# Designing a Minibinder Against a YkgJ Family Cysteine Cluster Protein

A tryptophan stands out on this target's surface. Broad, flat and mostly nonpolar, it offers a binder a large area to pack against, with charged residues close by. The target is a YkgJ family cysteine cluster protein from a Gammaproteobacteria bacterium, and the binder is a 94-residue minibinder.

Target sequence: MVDTSSIKQDPTIGSALCQSCGLCCTGVACSVTVVSPSQDKAFSDLFADSIIVSDDHGDNSQKTWINQPCPAFAGNCSVYESRPVDCRTFRCALLEKLLAGAVDPESAKSIVDSILSALDKLAAQYNAEYKQFLSRDEIFPVLKRLHRDAVDKASQTAFWEAYPEYLSVRYLIEKHFDK

Starting binder sequence: NLEGLSPEEREDVEQVERLLDELYEYFRIVNNRPRPFGGPRPPGEPSLPEIMEAFSEQRDRIDPNLPDEVTQALLRKVRQIRRADREADGEEEQ

Folding the sequences together gives this model.
Amino acid sequence: MVDTSSIKQDPTIGSALCQSCGLCCTGVACSVTVVSPSQDKAFSDLFADSIIVSDDHGDNSQKTWINQPCPAFAGNCSVYESRPVDCRTFRCALLEKLLAGAVDPESAKSIVDSILSALDKLAAQYNAEYKQFLSRDEIFPVLKRLHRDAVDKASQTAFWEAYPEYLSVRYLIEKHFDK
Amino acid sequence: NLEGLSPEEREDVEQVERLLDELYEYFRIVNNRPRPFGGPRPPGEPSLPEIMEAFSEQRDRIDPNLPDEVTQALLRKVRQIRRADREADGEEEQ
């Protein structure tokens, strides 16, 4: 976390956890990063090629987003101080528990580190099988697609045998990050 | 095979198979219903923790030699996931 940032609350505990976590930015806990063209212009200009726009939401509003993994995240957020408004206001369940004192910082970090370690193993398993170099920040959307394409029990079972930590990540995300 | 099993053993195997079907169905649903903007899980759908908790409740009741090898491996994996989560959460007396 950048200690020189002028933060009016005491978010040091939360910022330390979230700056390097990435699970809401890399397709693990979420699927998209919402972008407001009017409020997030600097971000939109930097990542214009990743922006997706949809015109029809039944309420005449335009929806604009980036599919994760977010291009700004590689180990940490490269634009943390200028994150989209929704990134700055979003709090996952783990962060809410931490800020409320329902989980201590070491336990929250341990949960995050367990997931990050599992993602490293999943990336290594995939890279060995498919001769690729995906990082832990890129791997999960790829595995979600492979798992989705495993349309029967035999192929799903084979997927879980090849990627044993996949169930661990899905369990931990649903348990600790979903509201 | 089910033919050599007592009624109790047959019921245990069928319950584990039903839990496996729930797990496969869970992923069939979740993998085909993206939640790009977050939001709550639809009411009435079991969560993955709820399904895995049901598997944990089977561990002491079912003869470990009774399910086939794939099912036994999955039961062990589910137990390992839940144990590691409890240890990370600091709740060691369950």

The tryptophan is Trp160 of the target. In the starting design, Leu23 and Phe27 on the binder's helix 1 pack against it. Helices 2 and 3 cover target residues Leu167 and Tyr171, while the loop after helix 1 reaches target Val32. Target Lys153, Glu174 and Lys175 add charge around these surfaces.

Structures and binding effects alike are computed by a prediction model that scores the interface; nothing here was measured. Each design is compared with the parent, the best design so far, and its edits carry forward only if it replaces that parent.

## F27H, N31D, N32Q

All three edits lie on helix 1. In the parent, Phe27 packs on target His147, Trp160, Leu167 and Arg170. Asn31 hydrogen-bonds to His147 and packs on Arg148, which Asn32 only grazes.

F27H, N31D, N32Q — predicted effect: strongly unfavorable for binding. The parent stays. The model cannot place the new side chains with confidence. Histidine is smaller and more polar than phenylalanine, which probably suits the greasy surface of Trp160 and Leu167 less well, but the three edits' effects cannot be separated.

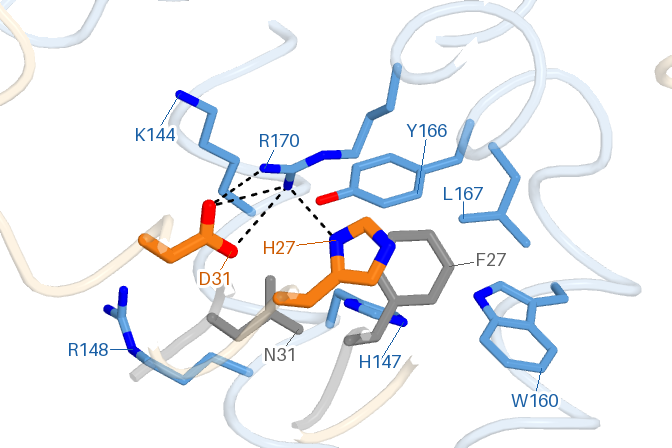
Close-up of F27H and N31D, with the old side chains gray, the new ones orange, and target residues including His147, Trp160 and Leu167 blue. Throughout, dashed lines are the polar contacts of just the one model drawn; the text goes by what most predictions agree on, which may be fewer bonds.

## Y26R

Tyr26, also on helix 1, both hydrogen-bonds to and packs on target Glu174. The edit puts a positive charge opposite that acid.

Modeling suggests that, upon Y26R, the binder loses a great deal of affinity for the target. The parent stays, and Arg26 has no reliable placement. Opposite charge alone would favor arginine here, so the loss of tyrosine's aromatic ring may matter more; the contacts do not settle it.

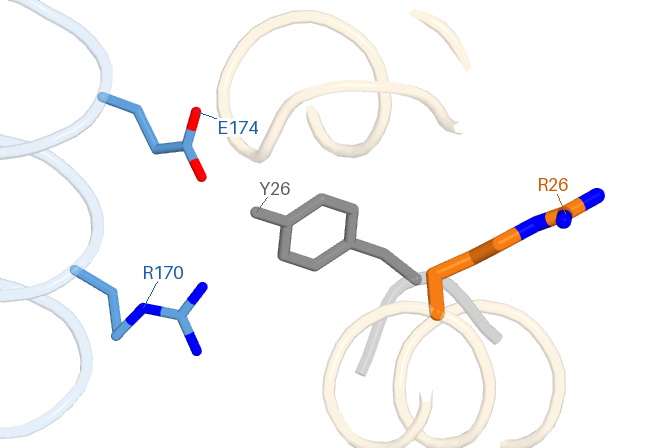
Close-up of Y26R with target residues Arg170 and Glu174.

## Y26E, R82E

The same tyrosine now becomes an acid. On helix 3, Arg82, which makes only slight contact with target Tyr171, becomes glutamate too.

As long as Y26E and R82E are included, the binder is predicted to underperform the parent by a wide margin. The parent stays, and neither new residue is placed reliably. Glu26 would bring a negative charge towards Glu174, a likely source of repulsion, though R82E may share the blame.

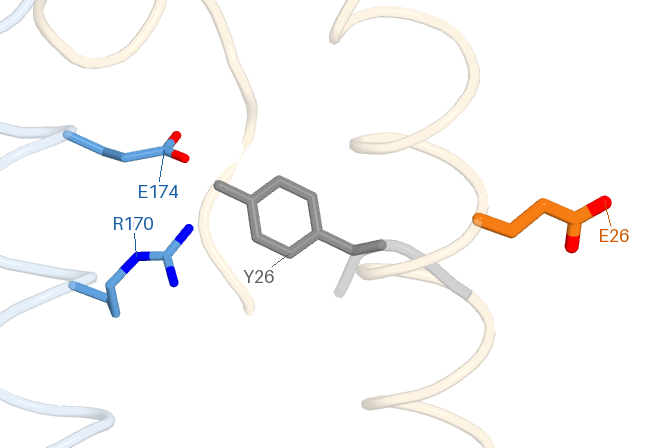
Close-up of Y26E, laid onto the earlier design's pose, with target residues Arg170 and Glu174.

## F37E, I81T

Phe37, in the loop after helix 1, packs on target Val32, Val34 and Trp65. Ile81, on helix 3, packs on target Leu167, Ser168 and Tyr171. Both edits swap a hydrophobic side chain for a more polar one.

In the F37E, I81T design, the bond with the target is predicted to be far weaker than in the parent, which stays. Neither replacement settles into a dependable pose. Polar side chains probably repay less of the cost of leaving water at these nonpolar contacts, but the pair does not show which edit hurts more.

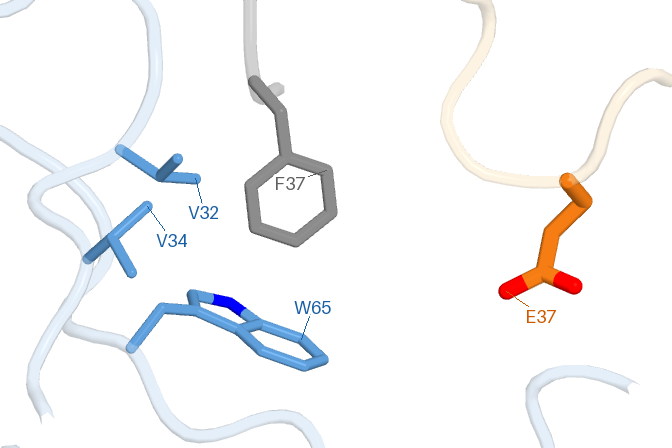
Close-up of F37E, laid onto the earlier design's pose, with target residues Val32, Val34 and Trp65.

## P36L, K77L

Pro36, in the loop, packs on target Val32. Lys77, on helix 3, uses its side chain to hydrogen-bond to the backbone of target Pro164. Both become leucine.

Where P36L and K77L are made, this binder's predicted affinity climbs. The design becomes the new parent, carrying both edits. Leu77 now packs on Trp160 and Leu167, a nonpolar match that plausibly helps, whereas Leu36 makes only light contact with Cys30 and Val32. Elsewhere, the binder's Arg76 gains a salt bridge with target Glu161, Gln80 packs on Pro164, and Arg35 packs on Cys30. The credit remains shared.

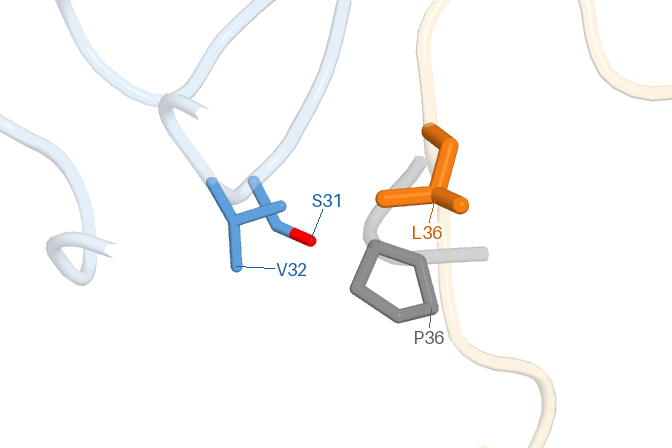
Close-up of P36L with target residues Ser31 and Val32.

## R35L, A88W

Arg35, in the loop, forms a salt bridge with target Asp178 and packs on Ala29 and Cys30. Its side chain hydrogen-bonds to the backbone of Ala29, and its own backbone bonds to Ser31. Ala88, on helix 3, packs on target Ile111 and Leu172, with a backbone hydrogen bond to Ser110.

The interaction made by the R35L, A88W design is predicted to lose much of its strength against the parent, which stays. Leu35 keeps the Cys30 packing and the backbone bonds to Ser31, but not the salt bridge. Trp88 adds contact with His176 while the bond to Ser110 disappears. The lost charge pairing is a likely contributor, though the bulky tryptophan may be another.

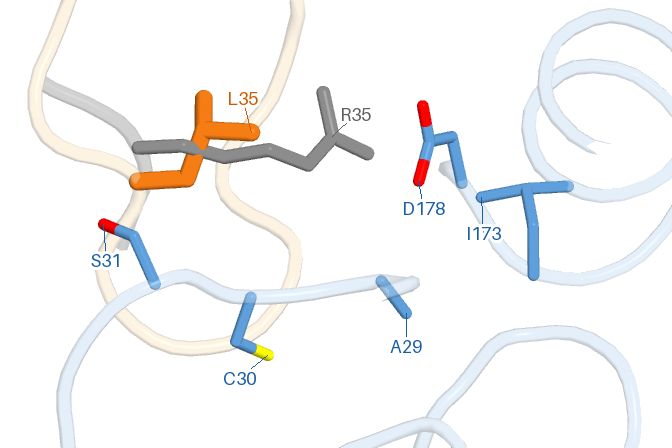
Close-up of R35L with target residues Ala29, Cys30, Ser31, Ile173 and Asp178.

## I81Y

Ile81 packs on target Leu167 and Tyr171 in the current parent. The edit offers a larger, aromatic side chain.

I81Y — predicted effect: neutral for binding. The parent stays. Tyr81 still packs on Tyr171 but no longer on Leu167; contact between the two rings may offset that loss.

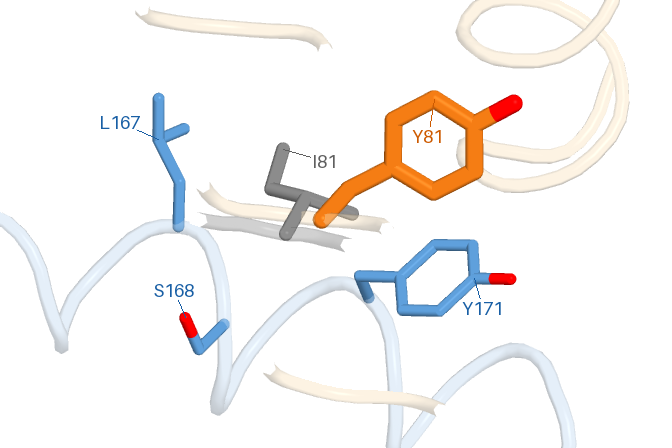
Close-up of I81Y with target residues Leu167, Ser168 and Tyr171.

## N31I, L48R, E87L

Asn31 hydrogen-bonds to target His147 and Arg170 and packs on Arg148. Leu48, at helix 2, packs on Arg170 and Tyr171, and its backbone hydrogen-bonds to Glu174. Glu87, on helix 3, lies at the edge of contact with Ser110 and Ser114.

Modeling suggests that, upon N31I, L48R and E87L, the binder loses much of its affinity for the target. The parent stays, and all three new side chains lack a trustworthy position. Isoleucine cannot replace asparagine's side-chain hydrogen bonds, and Arg48 would bring positive charge towards Arg170. Either could contribute; the design cannot apportion the loss.

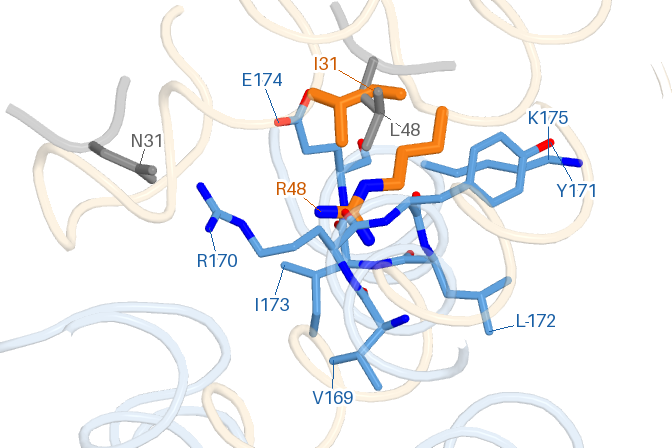
Close-up of L48R and N31I, laid onto the earlier design's pose, with target residues including Arg170, Tyr171 and Glu174.

## N32Q

Asn32 makes only marginal contact with target Arg148. Glutamine keeps the same amide group on a longer side chain.

As long as N32Q is included, the binder is predicted to track the parent closely. The parent stays. Gln32 finds no lasting contact with the target, and since Asn32 contributed little, there was probably little to lose.

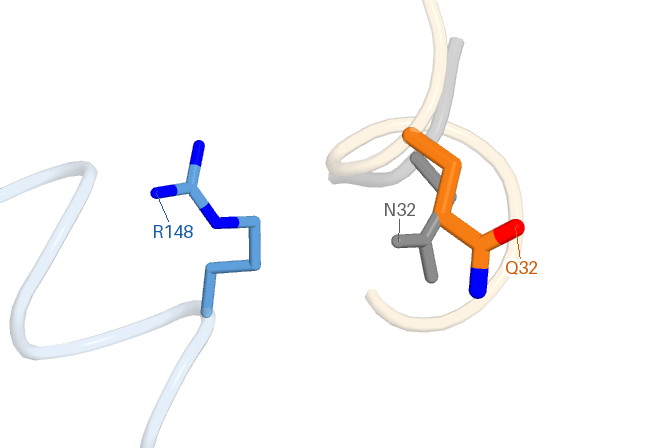
Close-up of N32Q with target residue Arg148.

## F27H, R35Y

Phe27 still packs on target His147, Trp160, Leu167 and Arg170. Arg35 still pairs with Asp178 and contacts Ala29, Cys30 and Ser31. Histidine replaces the first, tyrosine the second.

In the F27H, R35Y design, the bond with the target is predicted to be far weaker than in the parent, which stays. Neither new residue is confidently positioned. Tyrosine lacks the positive charge that pairs with Asp178, and His27 is again more polar than phenylalanine; both changes may count.

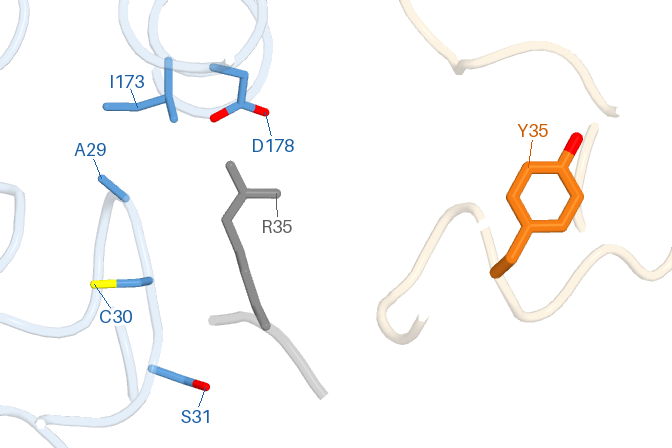
Close-up of R35Y, laid onto the earlier design's pose, with target residues Ala29, Cys30, Ser31, Ile173 and Asp178.

## Y24F

On helix 1, Tyr24 packs on target Lys153, Gln156 and Trp160, and its side chain hydrogen-bonds to the backbone of Lys153. The edit removes only the hydroxyl group.

Where Y24F is made, this binder's predicted affinity climbs, and the design becomes the new parent. Phe24 packs on Val151, Asp152 and Gln156. Keeping the ring while no longer having to strip water from a hydroxyl may outweigh the lost hydrogen bond. Elsewhere, Leu48 gains packing on Leu167, Ala84 packs on Leu172, and the backbone of Gly90 bonds to Ser110.

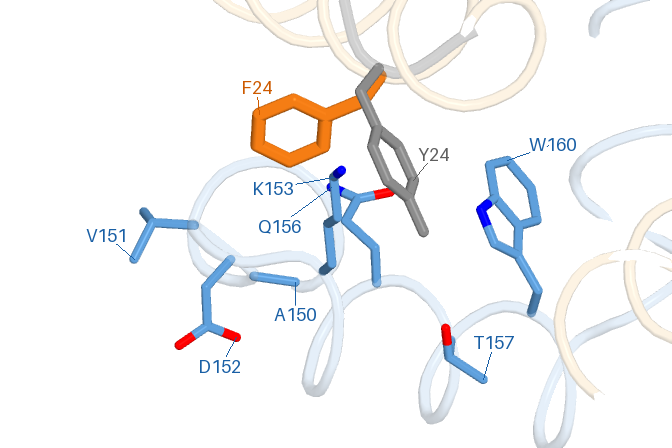
Close-up of Y24F with target residues including Val151, Asp152, Lys153, Gln156 and Trp160.

## F24Y, F37A

This design restores Tyr24 and trims Phe37, which in the current parent packs on target Cys24, Cys30 and Phe90.

The interaction made by the F24Y, F37A design is predicted to keep the strength of the parent, which stays. Tyr24 hydrogen-bonds to the backbone of Val151 and packs on it and Gln156. Ala37 still touches Cys30 and Phe90, so the large ring at 37 may have been adding little. Small opposing effects could also be hidden in the pair.

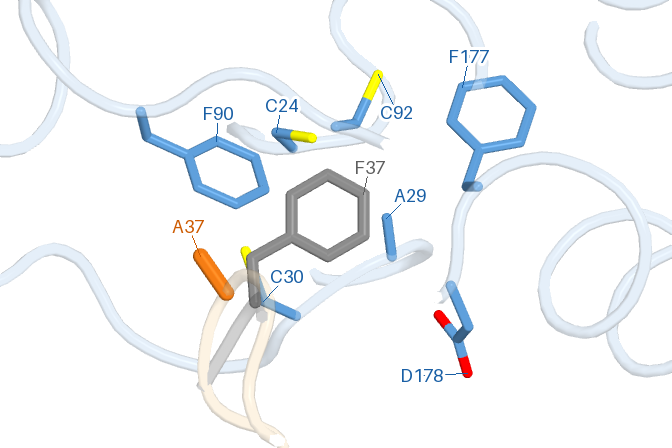
Close-up of F37A with target residues including Cys24, Cys30, Phe90 and Asp178.

## F27L, S47D, A84G

Phe27 keeps its packing around Trp160. Ser47, just before helix 2, brushes target Glu174, and Ala84, on helix 3, packs on Ser168 and Leu172.

F27L, S47D, A84G — predicted effect: strongly unfavorable for binding. The parent stays, with no reliable placement for the new residues. Leucine is hydrophobic but lacks an aromatic ring, Asp47 would put acid near acid, and glycine loses alanine's small nonpolar contact. Any of these could matter.

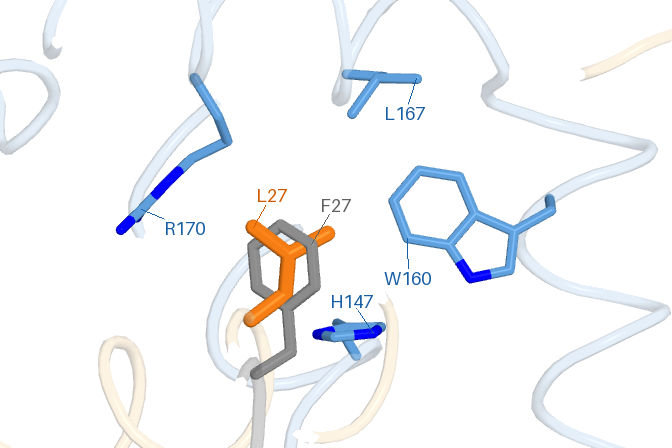
Close-up of F27L with target residues His147, Trp160, Leu167 and Arg170.

## F37R, R59Y, I81V

Phe37 packs on target Cys24, Cys30 and Phe90. Arg59, on helix 2, has no steady target contact. Ile81 packs on Leu167 and Tyr171.

Modeling suggests that, upon F37R, R59Y and I81V, the binder gains affinity for the target. The design becomes the new parent. Arg37 forms a salt bridge with Asp86, hydrogen-bonds to Thr33 and the backbone of Cys24, and packs on Cys30 and Phe90. This opposite-charge pairing is a plausible source of the gain. Val81 keeps both of isoleucine's contacts, while Tyr59 still finds none. Arg35 also gains a salt bridge with Glu174, so the credit is not isolated.

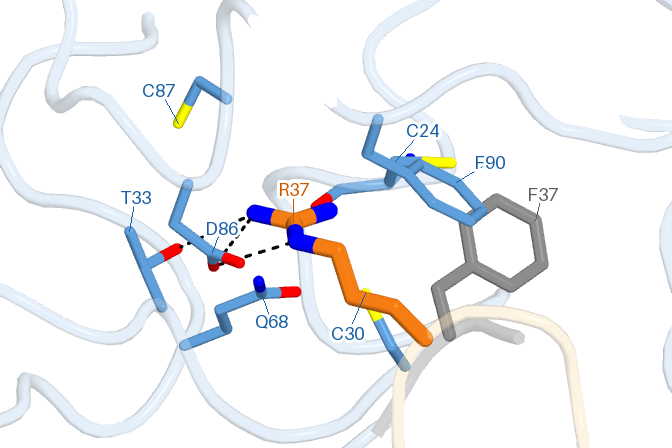
Close-up of F37R with target residues including Cys24, Thr33, Asp86 and Phe90.

## R37K, E87K

Arg37 keeps its bonds to target Asp86, Thr33 and Cys24. Glu87 lies near Ser110, Ser114 and Lys121. Both become lysine.

As long as R37K and E87K are included, the binder is predicted to track the parent closely. The parent stays. Lys37 preserves the salt bridge with Asp86 but not the hydrogen bonds, and Lys87 sits near the like-charged Lys121. New contacts from the binder's Gln94 to Ser110, Asp113 and Ser114 may compensate.

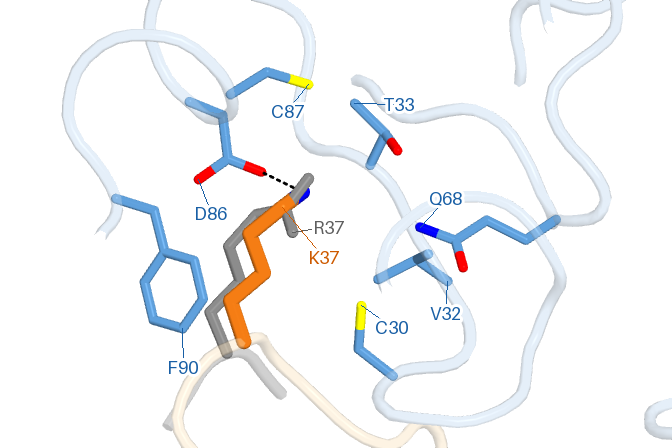
Close-up of R37K with target residues including Cys30, Thr33, Asp86 and Phe90.

## L77K

Leu77 packs on target Trp160 and Leu167. This single edit restores the starting design's lysine.

In the L77K design, the bond with the target is predicted to be far weaker than in the parent, which stays. Lys77 only skims Trp160, Pro164 and Leu167; its charge probably suits this nonpolar surface poorly. Salt bridges from the binder's Asp21, Arg35 and Arg76 also disappear, while Asp68 gains one with Lys153.

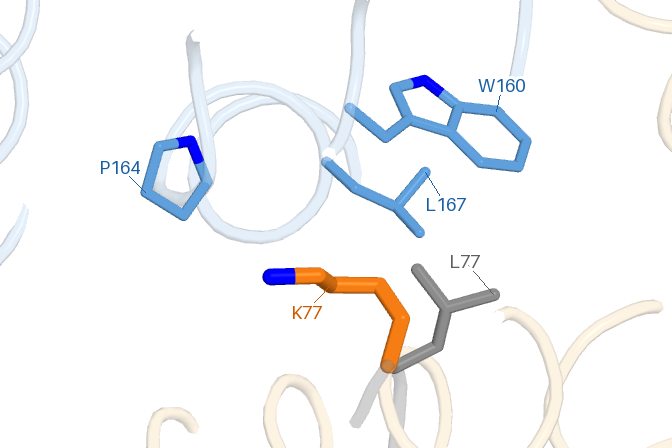
Close-up of L77K with target residues Trp160, Pro164 and Leu167.

## The best design

The overall best is the F37R, R59Y, I81V design, which also carries P36L, K77L and Y24F. It is predicted to bind far more strongly than the starting design, with a confidently modeled interface.

Final binder sequence: NLEGLSPEEREDVEQVERLLDELFEYFRIVNNRPRLRGGPRPPGEPSLPEIMEAFSEQYDRIDPNLPDEVTQALLRLVRQVRRADREADGEEEQ

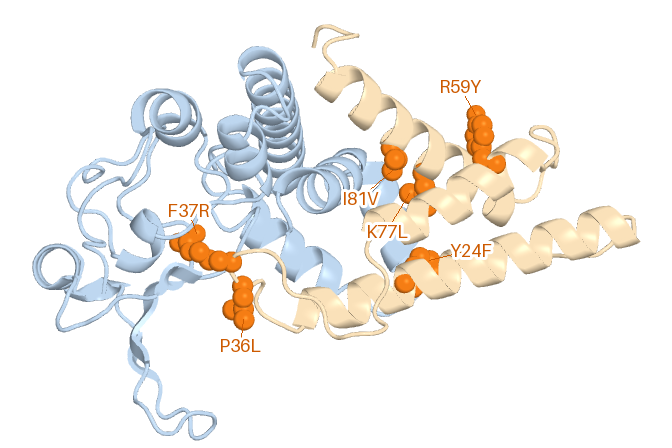
The whole final complex, with the target pale blue, the binder pale orange, and side chains that differ from the start shown as orange spheres.

## What this target wants from a binder

The predictions favor a nonpolar center around target Trp160 and Leu167. Leucine at binder position 77 has the clearest support, since returning to lysine alone is predicted to be very costly. Phenylalanine at 27 looks important too, although its replacements were always tested alongside other edits. At 24, an aromatic ring is favored; phenylalanine beats tyrosine when tested alone, but the later return to tyrosine, paired with F37A, is neutral.

Position 26 favors tyrosine beside Glu174: arginine alone fares far worse, and glutamate does so in a pair. Position 81 tolerates isoleucine, tyrosine and probably valine, while threonine remains doubtful because it was tested with F37E.

Around this center, charges should match. Arginine at 35 can pair with Asp178 and Glu174, and a basic residue at 37 can reach Asp86. Lysine at 37 appears acceptable, and alanine was tolerated in an earlier parent, so the charge there looks helpful rather than essential. Asparagine at 31 and leucine at 48 are sensible to keep, though neither was tested alone. Position 32 is more forgiving.

The predictions advise against placing polar groups on the Trp160 surface, acid near Glu174, or several untested changes in contact residues at once.